The target, an E3 ubiquitin-protein ligase or one domain of it, has the sequence: MTHRIDYLHSLPGYEYMNCRSIATIEIHYYFPDGTQGPEHPNPGKPYTGTSRTAYLPDNAEGREVLRLLKQAFDSRLVFTIGTSATTGLTDTVVWNGIPHKTSKYGGPNSYGYPDPQYLATVKEQLAAKGIK

The starting design, a 91-residue minibinder, reads: SLLARLRALVDAGRYRELRAAVAKEALPYLKRRLRRAPDTRRVRRAALEFGFRALRLKDLADEQVKPSEPYVREVFEEHERAFRAFEEAVR

A model of the two together, with the target as the first chain:
């Protein structure tokens, strides 16, 4: 798991009415192609890897969720092998029921922010999978 | 072409139409073309990338939070690269 912190800054040369800087944690997941294990739908068959980017606010609650996601990832709970809904391809790395924000914007219907319930919801889903 | 039309919609800031074109034309094209393509590692990775980038572009338009033009252009350029790579992979 890789993460990056981004800050928004006011633009030079504009009057200072000032948006607050909002720090964002950027999570990068990367899976190379591999071979399915006994816990997967087709053990021994190849699977196609994936890359995903997700976002959390860089505040105390967002950092707590990041810690929990790291534990879930180390326990192989964040992704599984399944069928991509978008393409119909089988034997691909897919999300395993823990909701992620893959957009900074667009609200809940677009997997983005603002979404006031998201951090509580994702903690509930992590707890349901045994992650503190 | 479909890609040229998507680019024109991005350039014109016509995001509602852009979302519709991605949903009703680009994503169905991906699915149709993939069915007739070889099931190779290269084709699978290109199709998955196309699908991911297309969904990002489709979901970008939200009437309650207007996305910035530079961000839309960035997301479109990622989709454009994925689109071209998929077409190359499937010949």
């Amino acid at each position: 798991m890789t993460h990056r912190i981004d800050y928004l800054h006011s633009l030079p040369g504009y009057e200072y009415m000032n948006c607050r800087s909002i720090a964002t944690i950027e999570i990068h997941y990367y899976f190379p192609d591999g071979t399915q294990g006994p816990e997967h739908p087709n053990p021994g068959k190849p699977y196609t890897g994936t890359s995903r980017t997700a976002y959390l606010p860089d505040n105390a609650e967002g950092r707590e969720v990041l810690r929990l996601l790291k534990q879930a990832f180390d326990s192989r709970l964040v992704f599984t092998i399944g069928t991509s809904a978008t393409t119909g391809l089988t034997d691909t790395v897919v999300w395993n029921g823990i909701p992620h924000k893959t957009s900074k914007y667009g609200g809940p219907n677009s997997y983005g922010y603002p979404d006031p319930q998201y951090l509580a919801t994702v903690k509930e889903q992590l707890a349901a999978k045994g992650i503190k | 072409s479909l890609l040229a039309r998507l680019r024109a919609l991005v350039d014109a800031g016509r995001y509602r139409e852009l979302r519709a074109a991605v949903a009703k034309e680009a994503l169905p094209y991906l699915k149709r073309r993939l069915r007739r393509a070889p099931d190779t590692r290269r084709v699978r990775r290109a199709a998955l990338e196309f699908g991911f980038r297309a969904l990002r572009l489709k979901d970008l338009a939200d009437e309650q939070v207007k996305p910035s033009e530079p961000y839309v252009r960035e997301v479109f350029e990622e989709h454009e690269r994925a689109f071209r790579a998929f077409e190359e992979a499937v010949r």

The site spans strands and loops of the target. The binder's third helix lies across it, with Arg41 and Arg45 pairing with target Asp33, Leu48 resting on target Thr48, Leu89 and Thr92, and Phe52 against target Arg52. All structures and binding effects come from computation, and none is measured. Each round mutates the reference, the best binder so far.

Round one puts glutamine in place of Leu34, which packs on target Thr87 and Leu89, and isoleucine in place of Tyr71, which lies against target Tyr105. Predicted binding is greatly reduced, and no reliable pose emerges. Lost nonpolar packing at either position could be responsible.

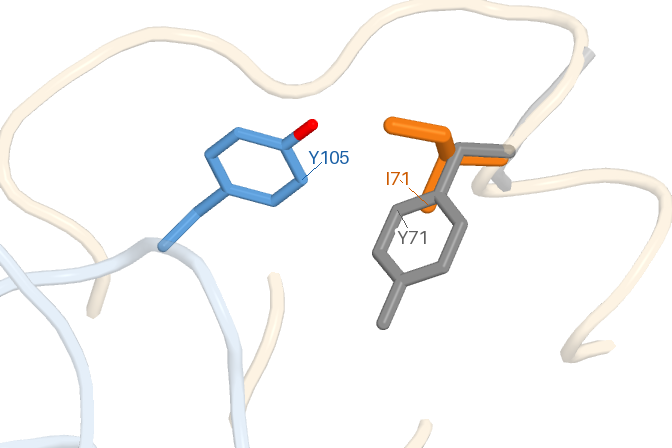
Isoleucine in place of Tyr71 near target Tyr105, with the old side chain gray, the new one orange and target residues blue. Only one of the repeated predictions is pictured each time, with dashes for its possible hydrogen bonds; the text counts only contacts that most of the models share.

Next, asparagine stands in place of both Arg44, which hydrogen-bonds to target Thr48 and the Thr90 backbone, and Arg45, the salt-bridge partner of target Asp33. Predicted binding falls sharply, leaving the placement uncertain. Short, neutral asparagine probably supplies neither the reach nor the charge.

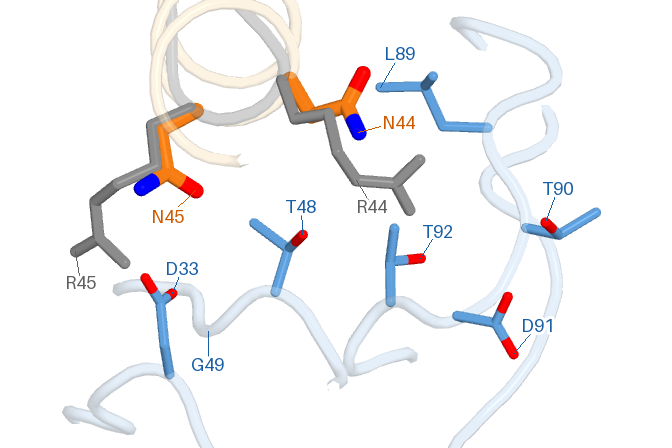
Asparagine at 44 and 45, with target Asp33, Thr48 and Thr90.

Round three has arginine in place of Lys31, which grazes target Ala85 and Thr86, and glutamate in place of Leu34, the neighbor of target Thr87 and Leu89. The pair strongly reduces predicted binding and yields no trustworthy complex. A charge beside target Leu89 may be costly.

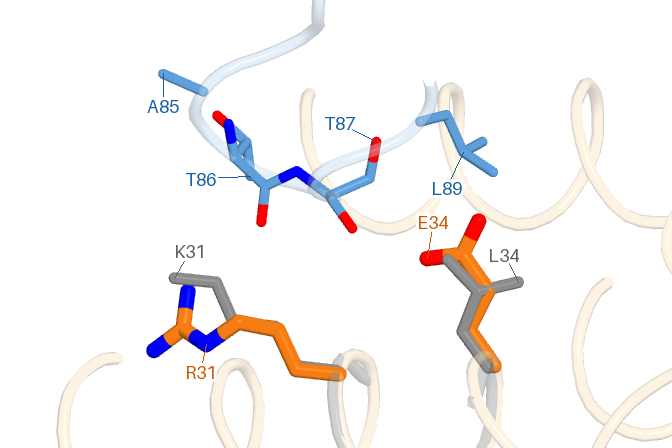
Arginine at 31 and glutamate at 34, with target Thr86, Thr87 and Leu89.

In the fourth helix, aspartate goes in place of Glu69, which has no lasting target contact, and glutamate in place of Tyr71, which packs on target Tyr105. Predicted binding is improved, and both mutations enter the reference. Asp69 stays clear of the target, while Glu71 brushes target Lys104. Opposite charges may help, though such light contact explains little.

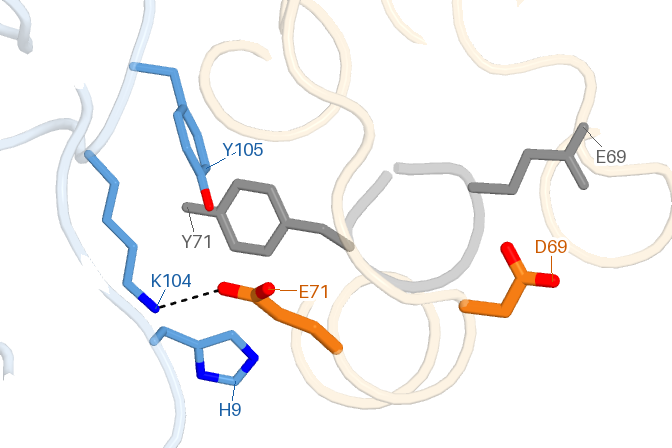
Glutamate at 71 and aspartate at 69, with target Lys104 and Tyr105.

Round five tries glutamate in place of Arg41, now only skimming target Asp33, and leucine in place of Glu71, close to target Lys104. Predicted binding is much reduced, with no dependable pose. Both mutations remove a charge complementary to the nearby target residue, and Glu41 may repel the aspartate.

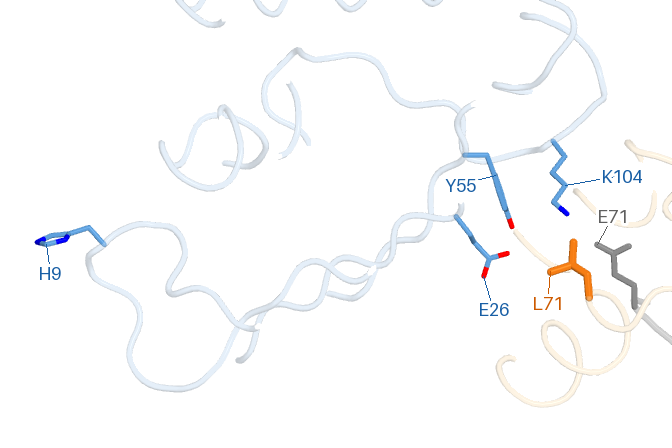
Leucine in place of Glu71, with target Lys104 and Tyr55.

Round six sets isoleucine in place of Ala47, asparagine in place of Leu48, tyrosine in place of Asp59 and methionine in place of Asp62. Leu48 packs on target Thr48, Leu89 and Thr92; Ala47 grazes target Thr87 and Leu89, Asp62 grazes target Ser110, and Asp59 has no persistent partner. A large reduction in predicted binding follows, without a settled pose. A polar amide on the nonpolar patch at 48 is one plausible cause.

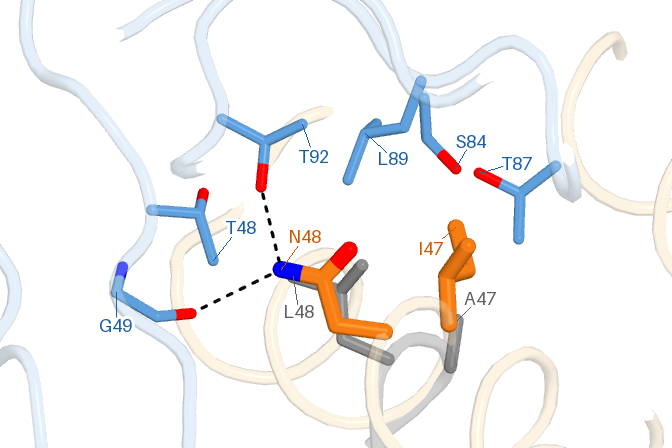
Asparagine at 48 and isoleucine at 47, with target Thr48, Leu89 and Thr92.

Round seven introduces serine in place of Leu55, which packs on target Thr86, and glutamate in place of Arg56, which brushes target Tyr55. The following loop takes glycine in place of Ala61 and glutamate in place of Gln64, where neither original holds a steady contact. Predicted binding is greatly improved, and all four are carried forward.

Glu56 hydrogen-bonds to target Ser103, and the Gly61 backbone bonds to that of target Gly106. Ser55 only grazes target Thr86, and Glu64 has no regular partner. Elsewhere, binder Glu49 gains a salt bridge with target Arg52, and binder Arg45 reaches target Gly49 and the Phe31 backbone. The helix seems to seat better, with flexible glycine perhaps letting the loop approach, but no mutation can be credited alone.

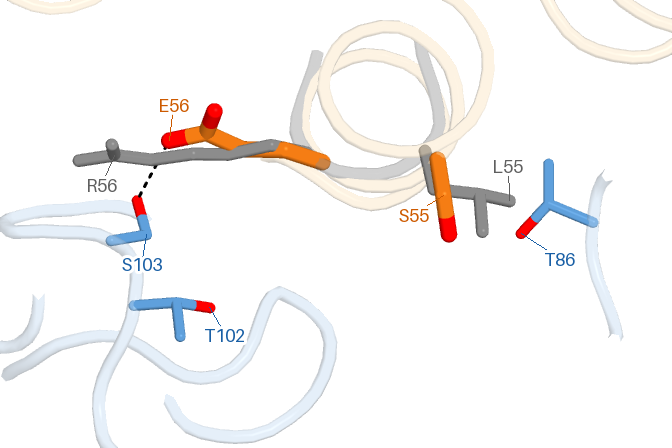
Glutamate at 56 and serine at 55, with target Thr86, Thr102 and Ser103.

Tyrosine then goes in place of Arg44, which bonds to target Thr48 and the backbone of Thr90 and Asp91, with valine in place of Leu60, which lies on target Tyr105 and Gly106. Predicted binding drops steeply, and the complex is unresolved. A single hydroxyl is unlikely to replace arginine's spread of hydrogen-bond donors.

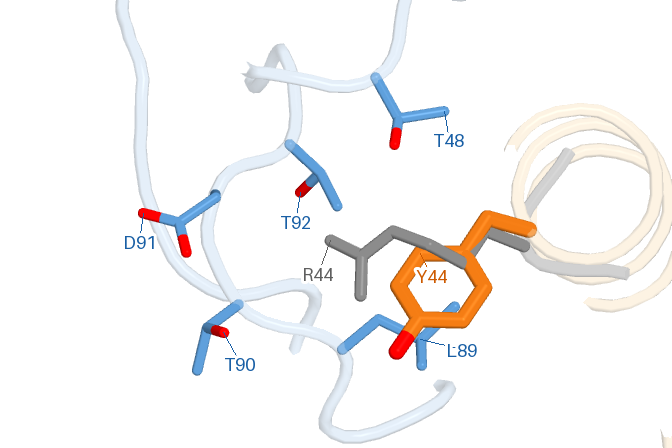
Tyrosine in place of Arg44, with target Thr48, Thr90 and Asp91.

Round nine combines glutamine in place of Arg45, tyrosine in place of Phe52, methionine in place of Leu60 and glutamine in place of Gly61. The originals engage, respectively, target Phe31, Asp33 and Gly49; Arg52 and Thr102; Tyr105 and Gly106; and the Gly106 backbone. Predicted binding is heavily reduced. Gln45 keeps only a hydrogen bond to target Asp33, Tyr52 trades target Thr102 for the Thr53 backbone, and both loop residues lose target Gly106. Binder Glu49 and Glu56 also lose their partners, suggesting widespread loosening.

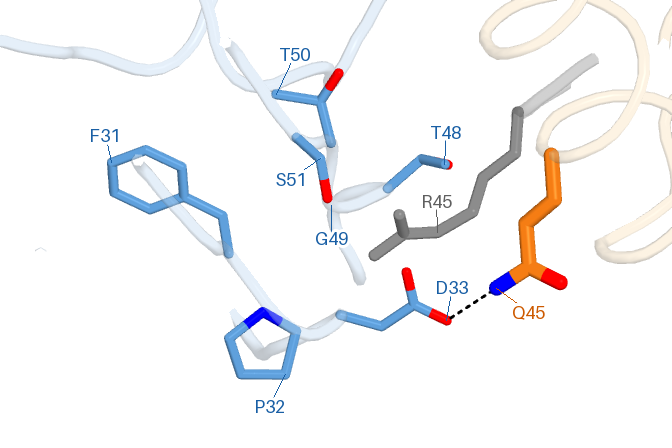
Glutamine in place of Arg45, with target Phe31, Asp33 and Gly49.

Round ten uses arginine in place of Leu48, on the target's Leu89 patch, and tyrosine in place of Gly61, bonded to target Gly106. It adds isoleucine in place of Val75, which skims target Tyr105, and alanine in place of the noncontacting Glu88. Predicted binding is far lower, with no credible pose. Charge at 48 or bulk at 61 could each disturb the fit.

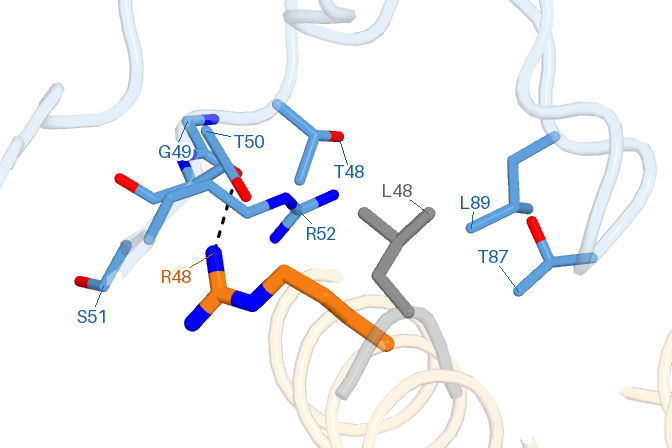
Arginine in place of Leu48, with target Thr48, Arg52 and Leu89.

With tyrosine in place of Asp59, now against target Asn109 and Ser110, and leucine in place of Gly61, the backbone partner of target Gly106, predicted binding is greatly reduced. Tyr59 contacts target Ser110 and Tyr111, but Leu61 finds no steady partner, and binder Leu60 and Val65 lose target Gly106 and Gly107, respectively. The added bulk probably displaces the binder's loop.

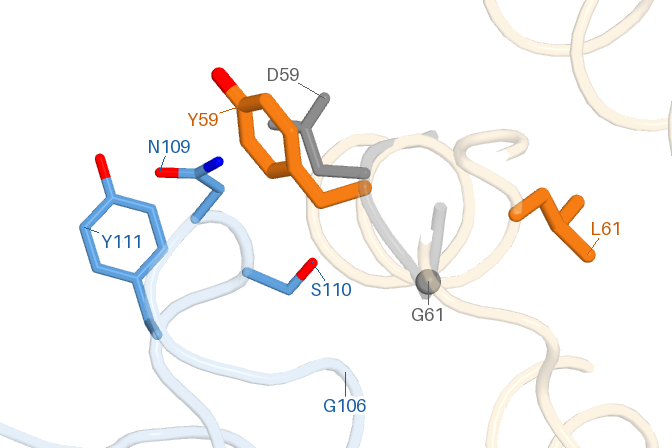
Tyrosine at 59 and leucine at 61, with target Gly106, Ser110 and Tyr111.

Round twelve places serine in place of Gly51, which grazes target Thr86, and tyrosine in place of Phe52, which packs on target Arg52 and Thr102. Again predicted binding falls a long way. Ser51 and binder Lys31 settle on target Thr86, and Tyr52 bonds to the target's Thr53 backbone. However, the binder loses its bonds from Arg44 to target Asp91, Glu49 to target Arg52 and Glu56 to target Ser103, perhaps because the helix shifts.

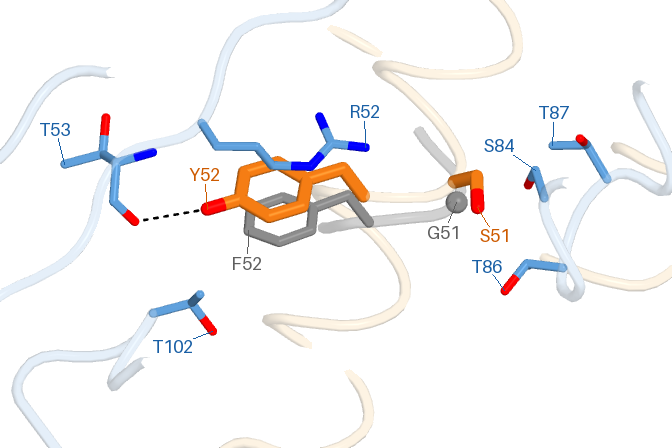
Tyrosine at 52 and serine at 51, with target Arg52, Thr53 and Thr86.

Round thirteen brings tryptophan in place of Arg41, beside target Asp33, and valine in place of Leu48, on the Leu89 patch. Isoleucine in place of Glu71 and threonine in place of Glu74 alter residues that now pack on target Tyr105; Glu74 also hydrogen-bonds to it and pairs with target Lys104. Predicted binding is severely reduced, and no convincing pose results. Lost charges and valine's shorter reach may both contribute.

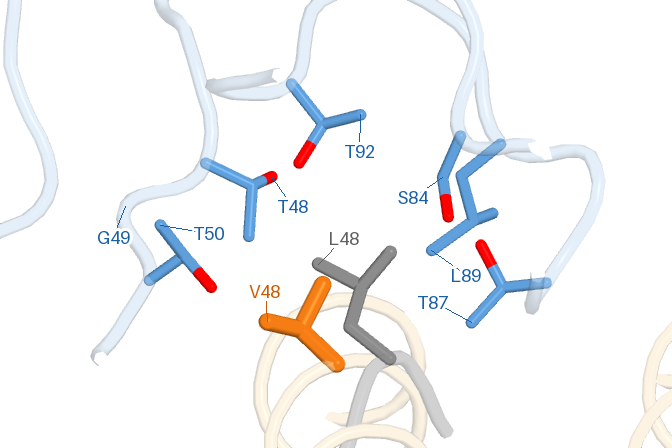
Valine in place of Leu48, with target Thr48, Leu89 and Thr92.

Tyrosine in place of Phe52, between target Arg52 and Thr102, is next paired with alanine in place of Glu71, on target Tyr105. The reduction in predicted binding is large. Ala71 still packs on target Tyr105, and Tyr52 keeps target Arg52 but not Thr102. Despite new contacts from binder Arg45 and Asp59, the bonds of Glu49 and Glu56 vanish. They do so in every Tyr52 variant, which implicates the hydroxyl, although it is never tested alone.

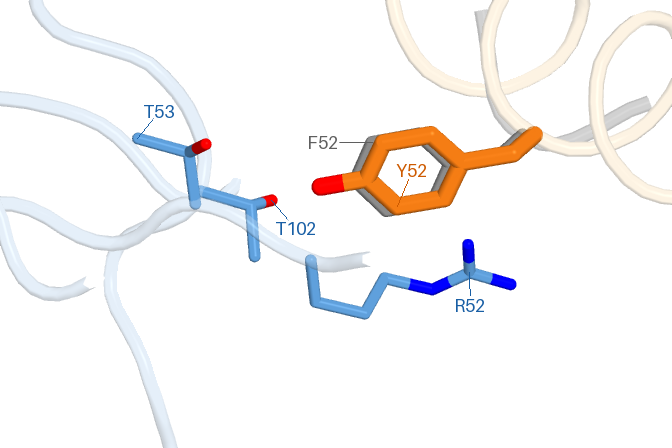
Tyrosine in place of Phe52, with target Arg52, Thr53 and Thr102.

Round fifteen has isoleucine in place of Arg44, valine in place of Phe52, glutamate in place of Asp59 and histidine in place of Glu71. The originals' target partners include Thr48, Arg52, Ser110 and Tyr105, respectively. Predicted binding is much reduced, and the pose is undetermined. Isoleucine's side chain cannot hydrogen-bond, and valine probably covers less than the ring does.

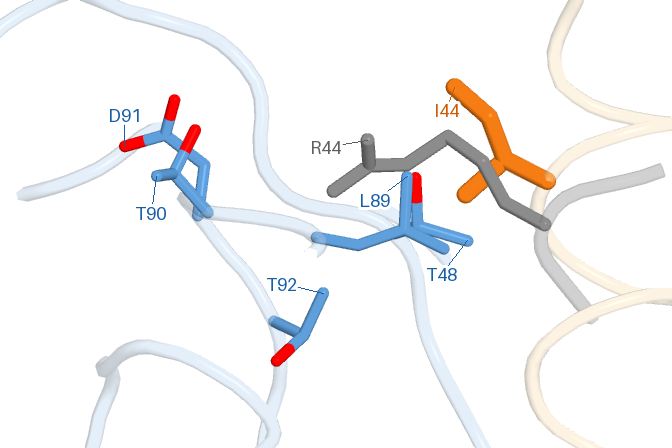
Isoleucine in place of Arg44, with target Thr48, Leu89 and Asp91.

Around target Leu89, lysine goes in place of Arg44 and phenylalanine in place of both the lightly contacting Ala47 and the packed Leu48, while glutamine in place of Glu71 changes a neighbor of target Tyr105. These mutations sharply reduce predicted binding, giving no reliable placement. The rings may crowd the patch, and lysine keeps arginine's charge without its broad bonding geometry.

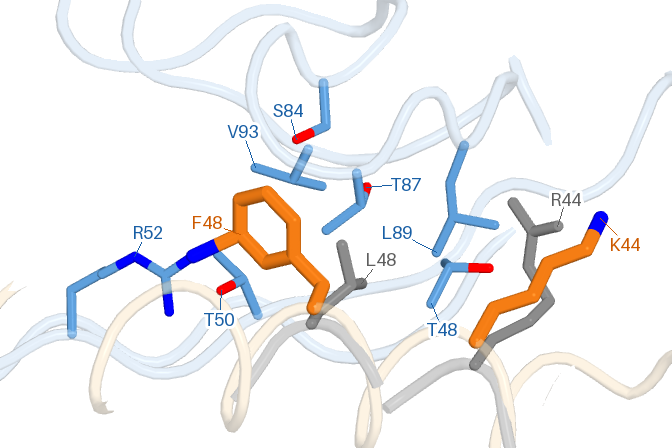
Phenylalanine at 48 and lysine at 44, with target Thr48, Thr87 and Leu89.

Round seventeen takes glutamine in place of Arg44, lysine in place of Arg45, isoleucine in place of Phe52 and serine in place of Glu56. The originals contact, among others, target Thr48, Asp33, Arg52 and Ser103, respectively. Predicted binding is greatly reduced, with no clear pose. Anchors change all along the helix, so the cause cannot be localized.

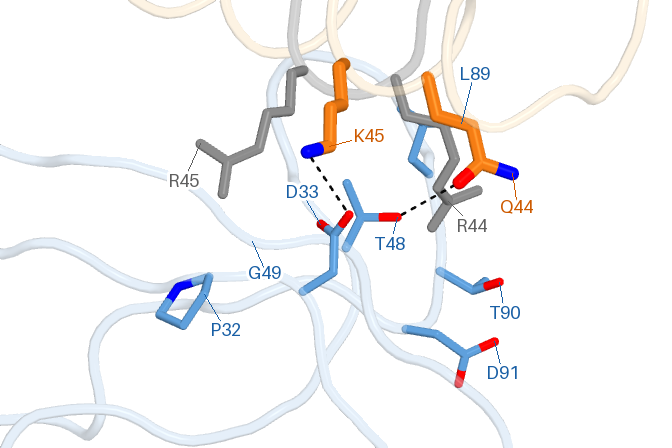
Glutamine at 44 and lysine at 45, with target Asp33, Thr48 and Thr90.

In the binder's loop, methionine stands in place of Leu60, on target Tyr105 and Gly106, and threonine in place of Val65, on target Gly106 and Gly107. Predicted binding suffers a large reduction. Met60 retains only target Tyr105, Thr65 has no lasting contact, and binder Asp59 leaves target Asn109. The target's exposed glycine backbone seems to favor snug, branched hydrocarbon side chains.

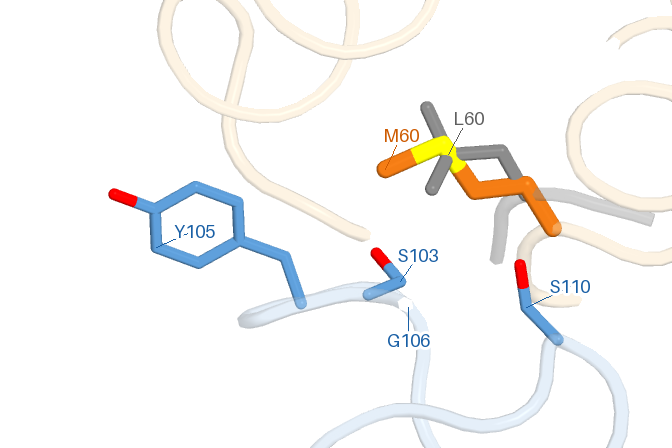
Methionine in place of Leu60, with target Tyr105 and Gly106.

Round nineteen tries asparagine in place of Leu27, which brushes target Thr86, lysine in place of Ala47 and phenylalanine in place of Leu48, both near target Leu89, and aspartate in place of Glu71, on target Tyr105. Predicted binding is strongly reduced, without a dependable complex. Crowding near target Leu89 is again a possible reason.

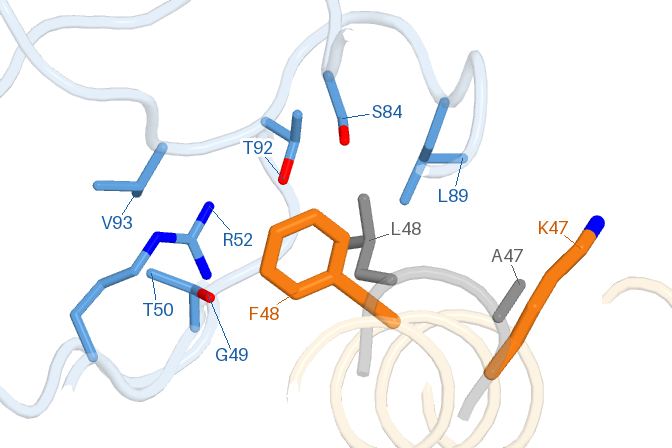
Phenylalanine at 48 and lysine at 47, with target Thr50, Leu89 and Thr92.

The best design is therefore that of round seven, carrying Ser55, Glu56, Gly61, Glu64, Asp69 and Glu71. Its predicted binding is greatly improved over the start, and its interface is modelled with confidence.

Its sequence is: SLLARLRALVDAGRYRELRAAVAKEALPYLKRRLRRAPDTRRVRRAALEFGFRASELKDLGDEEVKPSDPEVREVFEEHERAFRAFEEAVR

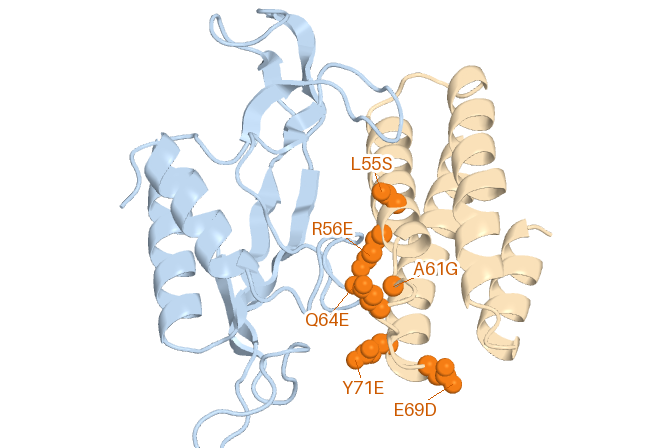
The final complex, with the target pale blue, the binder pale orange and side chains that differ from the start as orange spheres.

The predictions favor a third helix with long, basic side chains at one end: Arg41 and Arg45 toward target Asp33, and Arg44 bonding to target Thr48 and the Thr90–Asp91 backbone. Leucines at 34 and 48 cover target Leu89, and Phe52 lies on target Arg52 and Thr102. Glutamates at 49, 56 and 74 meet target Arg52, Ser103 and Lys104, respectively, while Glu71 rests on target Tyr105. In the binder's loop, Leu60, Gly61 and Val65 fit against the target's Gly106–Gly107 stretch, and Asp59 and Asp62 meet target Asn109.

The predictions disfavor replacing those arginines, making 34 polar, changing the size or polarity of 48, adding a hydroxyl at 52, or adding bulk at 47 or 61. Since every round changes several residues, these preferences remain inferences from combined mutations.